User: The target is a putative pre-16S rRNA nuclease from Myxococcota: MRRLGIDHGERRVGLALSDETGTFAHPFETWDRKDPKQLVARIAELVEREEVGEIVVGLPLHLDGREGASARRARKLAEALRERTGRPVILWDERLSSLAAERALREGGVKAKDQKGLVDRVAAALLLSSYLDSRQEP

The starting nanobody, numbered sequentially, is: QVQLVESGGGLVQAGGSLRLSCAASRSDFNLMIMGWYRQAPGKQRELVADITSFGKPNYADSVKGRFTIARDNAKNTAYLQMNSLKPEDTAVYYCNAIFFRRGLEVLWGQGTQVTVSS

Co-folded model of the target and the binder:
Amino acid sequence: MRRLGIDHGERRVGLALSDETGTFAHPFETWDRKDPKQLVARIAELVEREEVGEIVVGLPLHLDGREGASARRARKLAEALRERTGRPVILWDERLSSLAAERALREGGVKAKDQKGLVDRVAAALLLSSYLDSRQEP
Amino acid sequence: QVQLVESGGGLVQAGGSLRLSCAASRSDFNLMIMGWYRQAPGKQRELVADITSFGKPNYADSVKGRFTIARDNAKNTAYLQMNSLKPEDTAVYYCNAIFFRRGLEVLWGQGTQVTVSS
Repeated sequence: MRRLGIDHGERRVGLALSDETGTFAHPFETWDRKDPKQLVARIAELVEREEVGEIVVGLPLHLDGREGASARRARKLAEALRERTGRPVILWDERLSSLAAERALREGGVKAKDQKGLVDRVAAALLLSSYLDSRQEP
Repeated sequence: QVQLVESGGGLVQAGGSLRLSCAASRSDFNLMIMGWYRQAPGKQRELVADITSFGKPNYADSVKGRFTIARDNAKNTAYLQMNSLKPEDTAVYYCNAIFFRRGLEVLWGQGTQVTVSS
């Protein structure tokens, strides 16, 4: 099944899609964050169009595992998406995804000034990839 | 090993056009985010445009409306159509590919010179 990964940031939303078999994560798009109802509606349209079977929402915990405002917003988004789409919605640990995305791009020669938008969808792909790897059997 | 080969650079008068091509040597091109960057003398390399594996383009403000990025997955090639060229567009243009398998990989081409004369 195809899966959607969502990196829900303060100003931007990074999106990643898997292939139809749910094996590989691909950076997809970066959206400017609108109000919560508009975001949910836009994601629901994407879920229908791309025939997404499962949604993975990043849970941005503090490095010590504690939840802050961002994690609470992620939980609210996940609940709204579950209700609106009727699809399974999984909260997945993303404590290091944005940092890992930023570092990997920098090490690959993409400087911070050129990462706007790109880092968001790469972070979503890292998040989704981490989830997909956890679902694969040995 | 994936290689990226740029072509299409050259000398052109202001107001002219060029089309750059970036050919990838592998069939997994459709998984890549393809991008064009440029570096003018004495300046840092900067993003010009990129295009997602799903065909969604993104442009730097300085080139919007003048440049168009496209991809042809059947030919494993990304294109940068540069219209209304200005002397300030003079730079070495680099193609890159960003793709995701067991982690993130970034590849760069060797660069192609574009020179826009007054």

Advisor: All structures and binding changes here are computed predictions, not measurements.

User: The first trial is G103R. It would impair recognition of the target. True?

Advisor: Not true; predicted recognition stays steady. Neither glycine nor arginine at this CDR3 position keeps a lasting contact with the target. The starting design remains the template.

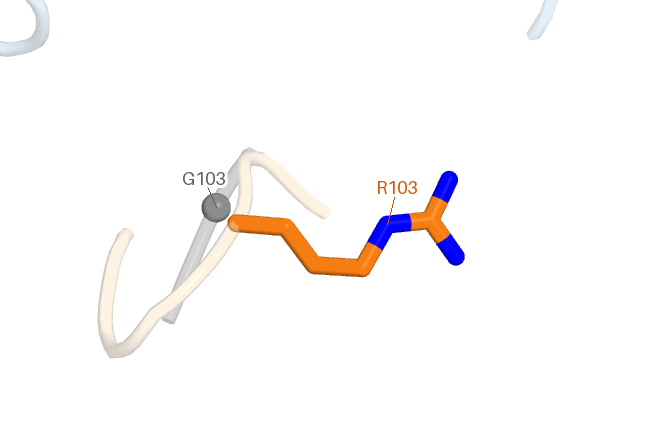
G103R, with no target residue near enough to draw; close-ups show old side chains in gray, new ones in orange and target residues in blue. The close-ups each come from a single predicted structure, whose polar contacts are dashed; the text goes by what most predictions agree on, which may be fewer bonds.

User: What's I33V+F54Y likely to do to binding?

Advisor: Likely diminish it. In CDR1, Ile33 rests against the target's Pro27, which the shorter valine only grazes. In CDR2, Phe54 lies against the target's Leu17, His26 and Phe28, and tyrosine loses His26. Either change could loosen the fit on these strands, so the template keeps both original residues.

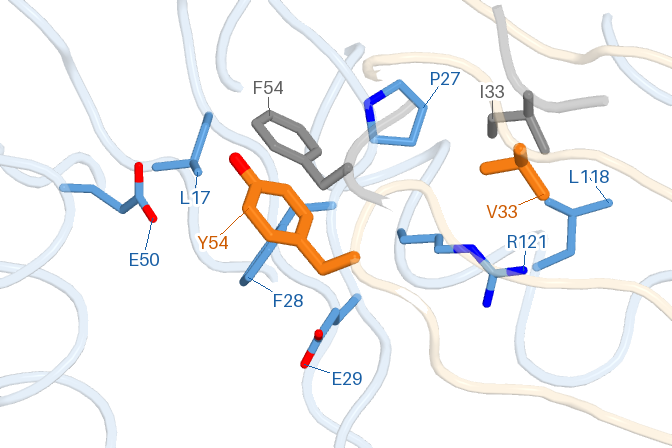
I33V+F54Y near target residues Leu17, Pro27, Phe28 and Arg121.

User: How does I33F+F54V change affinity for the target?

Advisor: Probably lowers it sharply. No reliable bound arrangement emerges, so the new contacts are unknown. Phenylalanine may crowd the target's Pro27, or valine may be too short to cover its Leu17, His26 and Phe28. Both mutations are dropped.

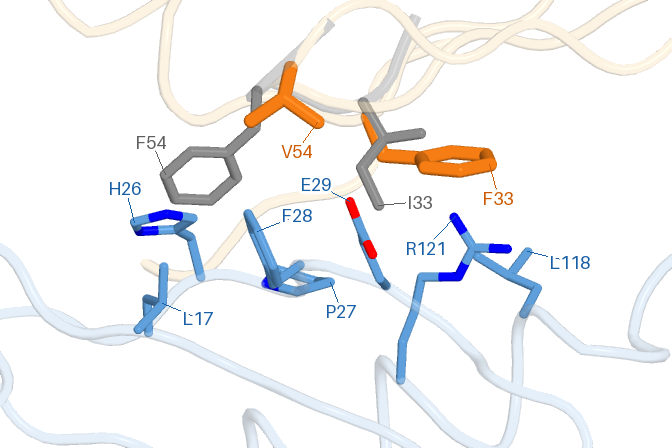
I33F+F54V near target residues Leu17, His26, Pro27 and Phe28.

User: Would ordering F29I give me a better binder than I have now?

Advisor: Yes, a better binder is predicted, and it becomes the template. This CDR1 residue has no stable target contact before or after, so the effect seems indirect, perhaps a reshaping of the loop. The binder's Met32 now meets the target's Pro27 and Ala125, and its Ser53 replaces its Leu31 against the target's His26.

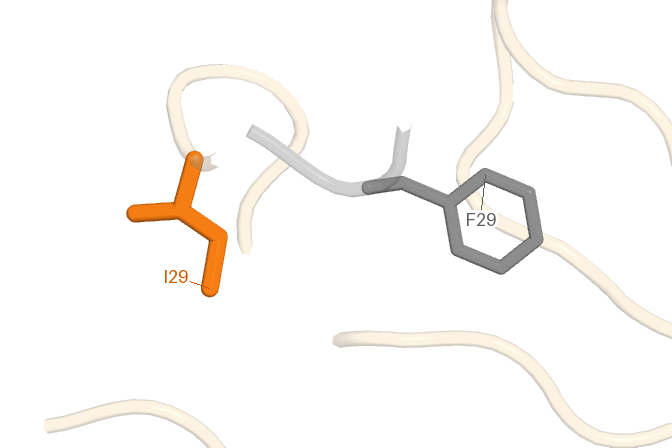
F29I, with the old binder laid onto the new pose and no target residue close enough to draw.

User: Would K56M+N96Q likely compromise the hold of the binder on the target?

Advisor: Unlikely; the hold probably stays the same. Methionine gives up the salt bridge from CDR2's Lys56 to the target's Glu29 but still lies along Phe28 and Glu29, suggesting that the charge is dispensable. In CDR3, residue 96 only brushes the target either way. The template is unchanged.

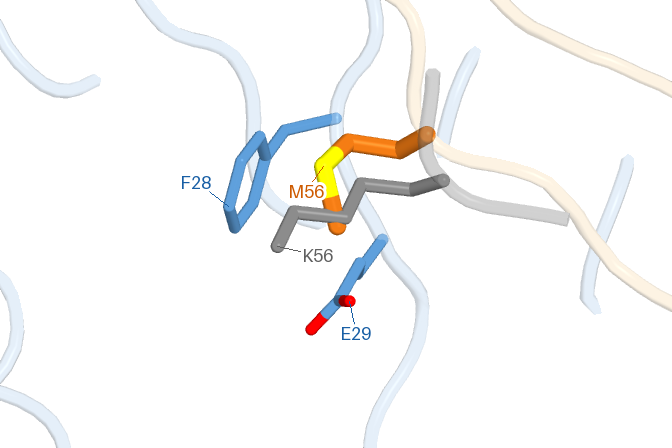
K56M beside target residues Phe28 and Glu29.

User: T52L+L104D would impair recognition. True?

Advisor: True, predicted recognition is badly impaired, with no credible complex. The binder's Leu104, in CDR3, sits against the target's helical Ala104, Val122 and Leu126, where burying a charged aspartate should be costly. Leucine replacing Thr52 in CDR2 could also crowd the target's Pro27. Neither is kept.

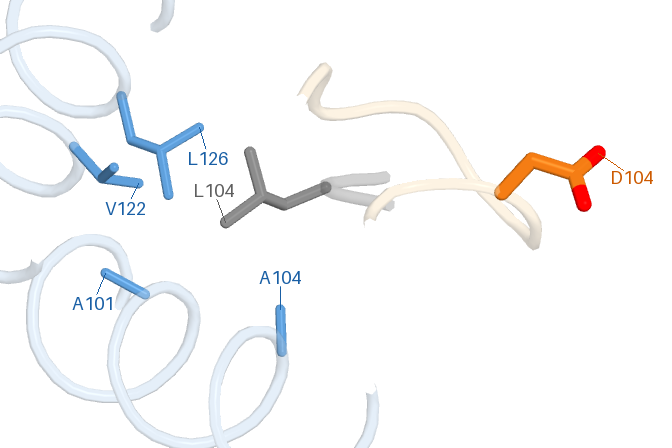
L104D, laid onto the earlier design's pose, near target residues Ala101, Ala104, Val122 and Leu126.

User: What's S53N+F54L likely to do to binding?

Advisor: Likely nothing. Asparagine preserves Ser53's hydrogen bond to the target's His26, and leucine covers the target's Leu17, His26 and Phe28 as Phe54 does. A sizeable hydrophobic side chain apparently suffices there, aromatic or not. The template stays.

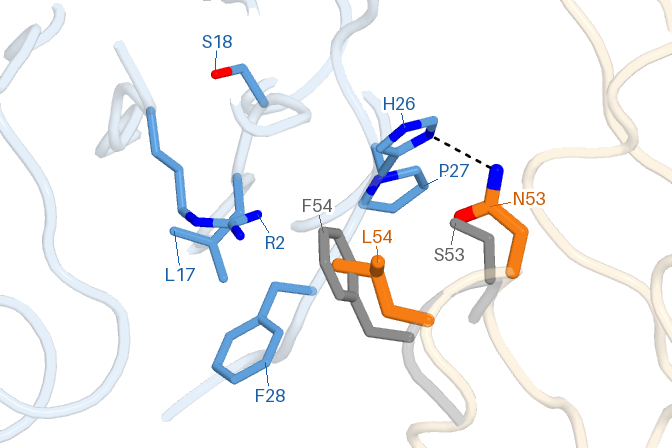
S53N+F54L beside target residues Leu17, His26, Pro27 and Phe28.

User: How does V106W change affinity?

Advisor: Probably lowers it greatly, and the binder can no longer be placed with confidence. Val106 in CDR3 fits against the target's helix at Leu105 and Gly108. Glycine lets a neighbor approach closely, which may leave no room for tryptophan. Valine stays.

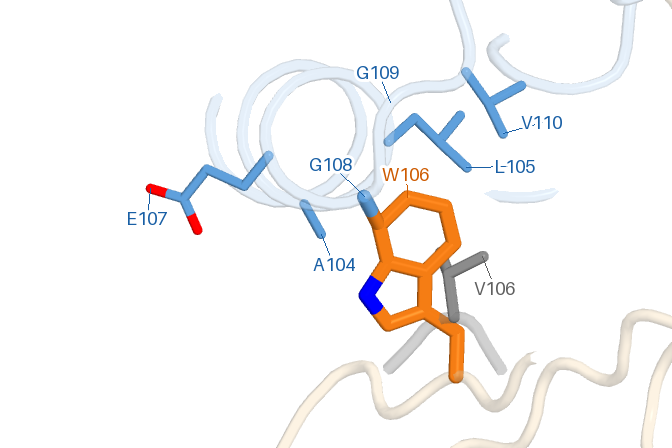
V106W near target residues Ala104, Leu105, Gly108 and Val110.

User: Would ordering I33L+D50E+S53K+I98V give me a better binder?

Advisor: No, a much worse one is predicted, without a dependable binding pose. The mutations disturb Ile33 on the target's Pro27 and Leu118, Asp50's salt bridge to its Arg121, Ser53's hydrogen bond to its His26, and Ile98 on its Leu105 and Leu118. Even conservative swaps alter shape and reach, but no single one can be blamed. All are discarded.

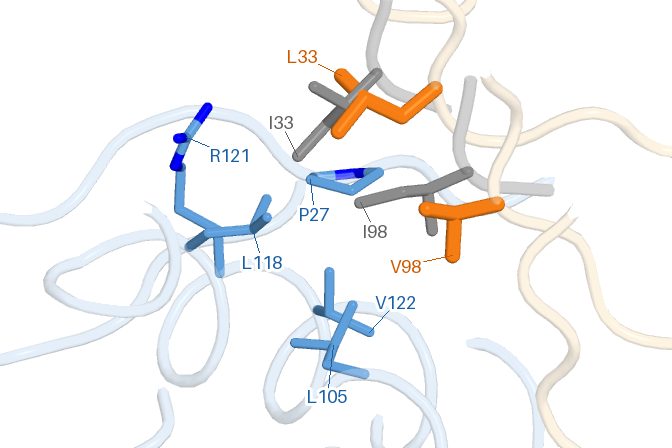
I33L and I98V near target residues Pro27, Leu105, Leu118 and Arg121.

User: Would K56I+F100Y likely compromise the hold?

Advisor: Unlikely; the hold would probably tighten. In CDR3, Phe100 touches the target's Leu126, while tyrosine also reaches Ser129 and hydrogen-bonds to Asp133. Ile56 loses the salt bridge and only skims the target's Phe28 and Glu29. The wider reach of tyrosine is a plausible explanation, though the mutations come as a pair. Both enter the template.

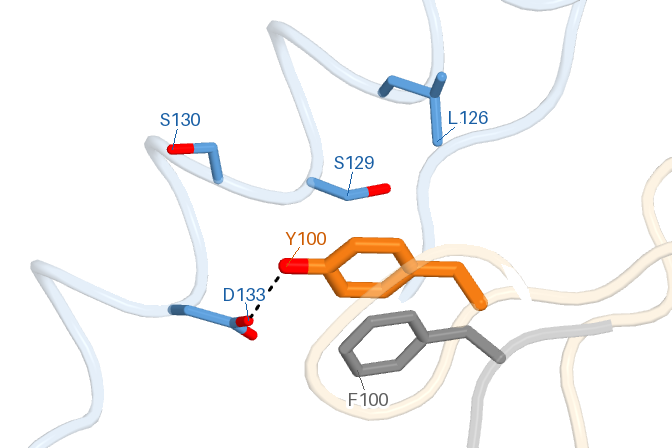
F100Y beside target residues Leu126, Ser129 and Asp133.

User: Y100A would impair recognition. True?

Advisor: True, recognition is predicted to suffer. Alanine hardly reaches the target's Leu126 and loses Ser129 and Asp133 altogether. Removing the ring and its hydroxyl together suggests that this surface rewards a large side chain, without showing that the hydrogen bond matters. Tyr100 stays.

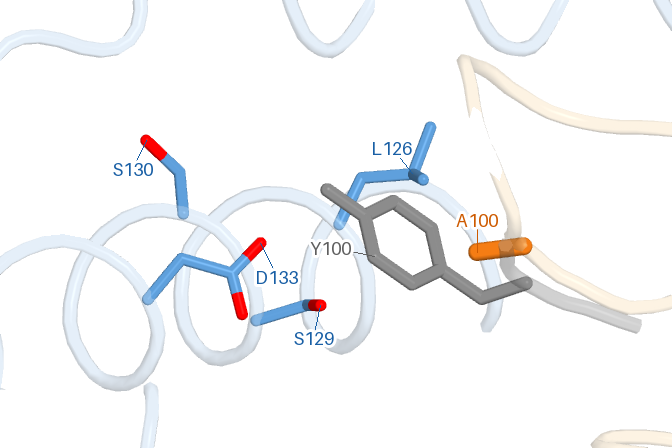
Y100A beside target residues Leu126, Ser129 and Asp133.

User: What's I56G likely to do to binding?

Advisor: Likely diminish it. Ile56 touches the target's Phe28, Glu29 and Arg121 only lightly, and glycine holds none of them. Such faint contacts hardly explain the decline alone; glycine may also make CDR2 more flexible. The template keeps isoleucine.

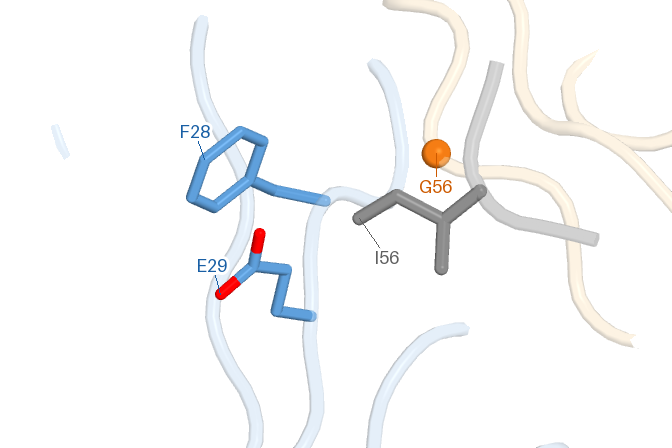
I56G beside target residues Phe28 and Glu29.

User: How does I98L change affinity?

Advisor: Probably raises it, and Leu98 joins the template. Both isomers nestle from CDR3 against the target's Leu105 and Leu118, so the partners themselves don't explain the gain. Leucine branches farther from the backbone and may fit these helices better. The binder's Met32 also picks up the target's Leu126.

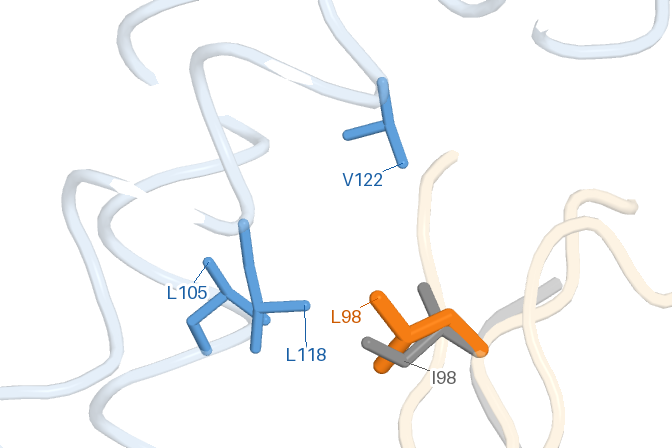
I98L among target residues Leu105, Leu118 and Val122.

User: Would ordering M32W+G103R give me a better binder?

Advisor: Yes, a better binder is expected, and both mutations carry forward. Tryptophan keeps Met32's contacts with the target's Pro27, Ala125 and Leu126, adds His26, and hydrogen-bonds to the backbone of Ala25. Its broad ring thus spans strand and helix. Arg103 still has no lasting contact and made no difference alone earlier, which points to tryptophan, though on a different template.

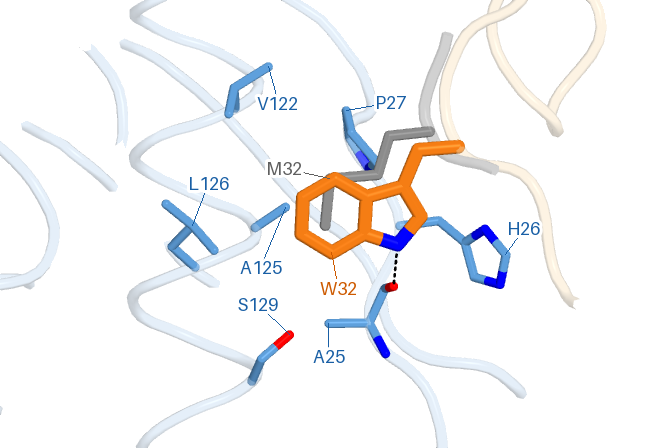
M32W among target residues Ala25, His26, Pro27, Ala125 and Leu126.

User: Would D50Y+Y100F+R101E+E105Q likely compromise the hold?

Advisor: Unlikely; the hold would probably tighten, making this the template. In CDR2, Tyr50 trades aspartate's salt bridge with the target's Arg121 for packing against Arg121 and Leu118, plus a hydrogen bond to the Leu118 backbone. Phe100 covers the target's Leu126 and Ser129 just as Tyr100 does, the Asp133 bond having already lapsed. Binder residues 101 and 105 in CDR3 make no stable contact before or after. Tyr50 shows the clearest change, but its contribution isn't isolated.

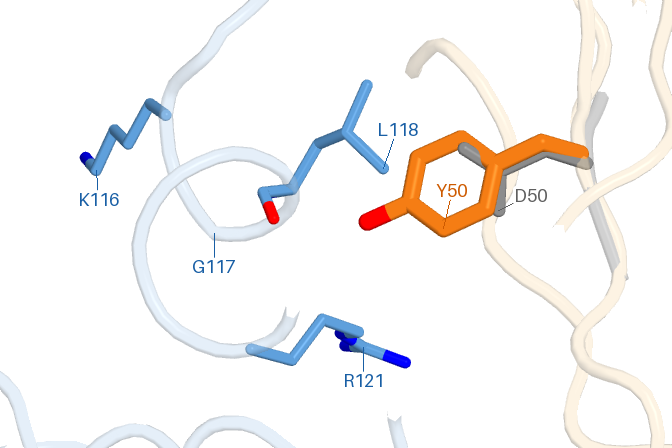
D50Y beside target residues Gly117, Leu118 and Arg121.

User: Which design is best overall?

Advisor: The one carrying F29I+M32W+D50Y+K56I+I98L+R101E+G103R+E105Q, with position 100 back at phenylalanine. It has a confidently modelled interface and is predicted to bind far better than the starting nanobody.

Its sequence is: QVQLVESGGGLVQAGGSLRLSCAASRSDINLWIMGWYRQAPGKQRELVAYITSFGIPNYADSVKGRFTIARDNAKNTAYLQMNSLKPEDTAVYYCNALFFERRLQVLWGQGTQVTVSS

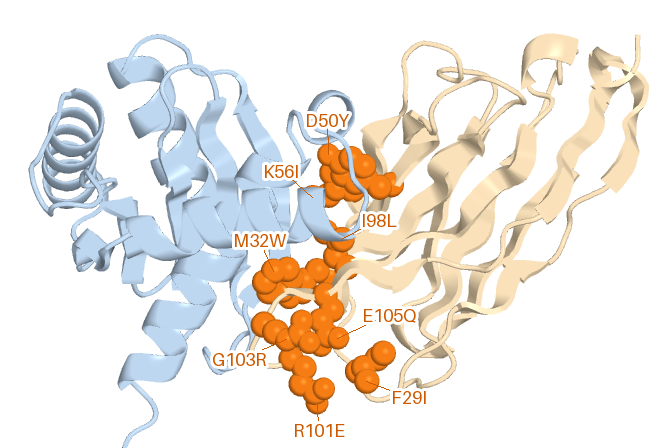
The final complex, with the target in pale blue, the binder in pale orange and side chains that differ from the start as orange spheres.

User: What does this target want from a binder?

Advisor: The predictions favor close hydrophobic packing across its strands and helices, supported by hydrogen bonds. On the strand side, binder position 54 suits phenylalanine or leucine against the target's Leu17, His26 and Phe28. Position 53 suits a small polar partner for the target's His26, and 56 needs a side chain but apparently no charge. The binder's Trp32 and Ile33 link the target's Pro27 to the helical surface, with Ile29 helping indirectly.

On the helices, the favored binder has Tyr50 against the target's Leu118 and Arg121, Leu98 against its Leu105, and an aromatic ring at 100 over its Leu126 and Ser129. Nonpolar Leu104 and compact Val106 complete that face. The framework's Arg45, Leu47 and Trp108 add hydrogen bonds to the target's Lys113, Asp114 and Gly108 respectively, though none of these positions is varied.

The predictions argue against bulk at binder position 106, alanine at 100 and glycine at 56. A charge at 104 and replacements for Ile33 also look risky, although those appear only alongside other mutations.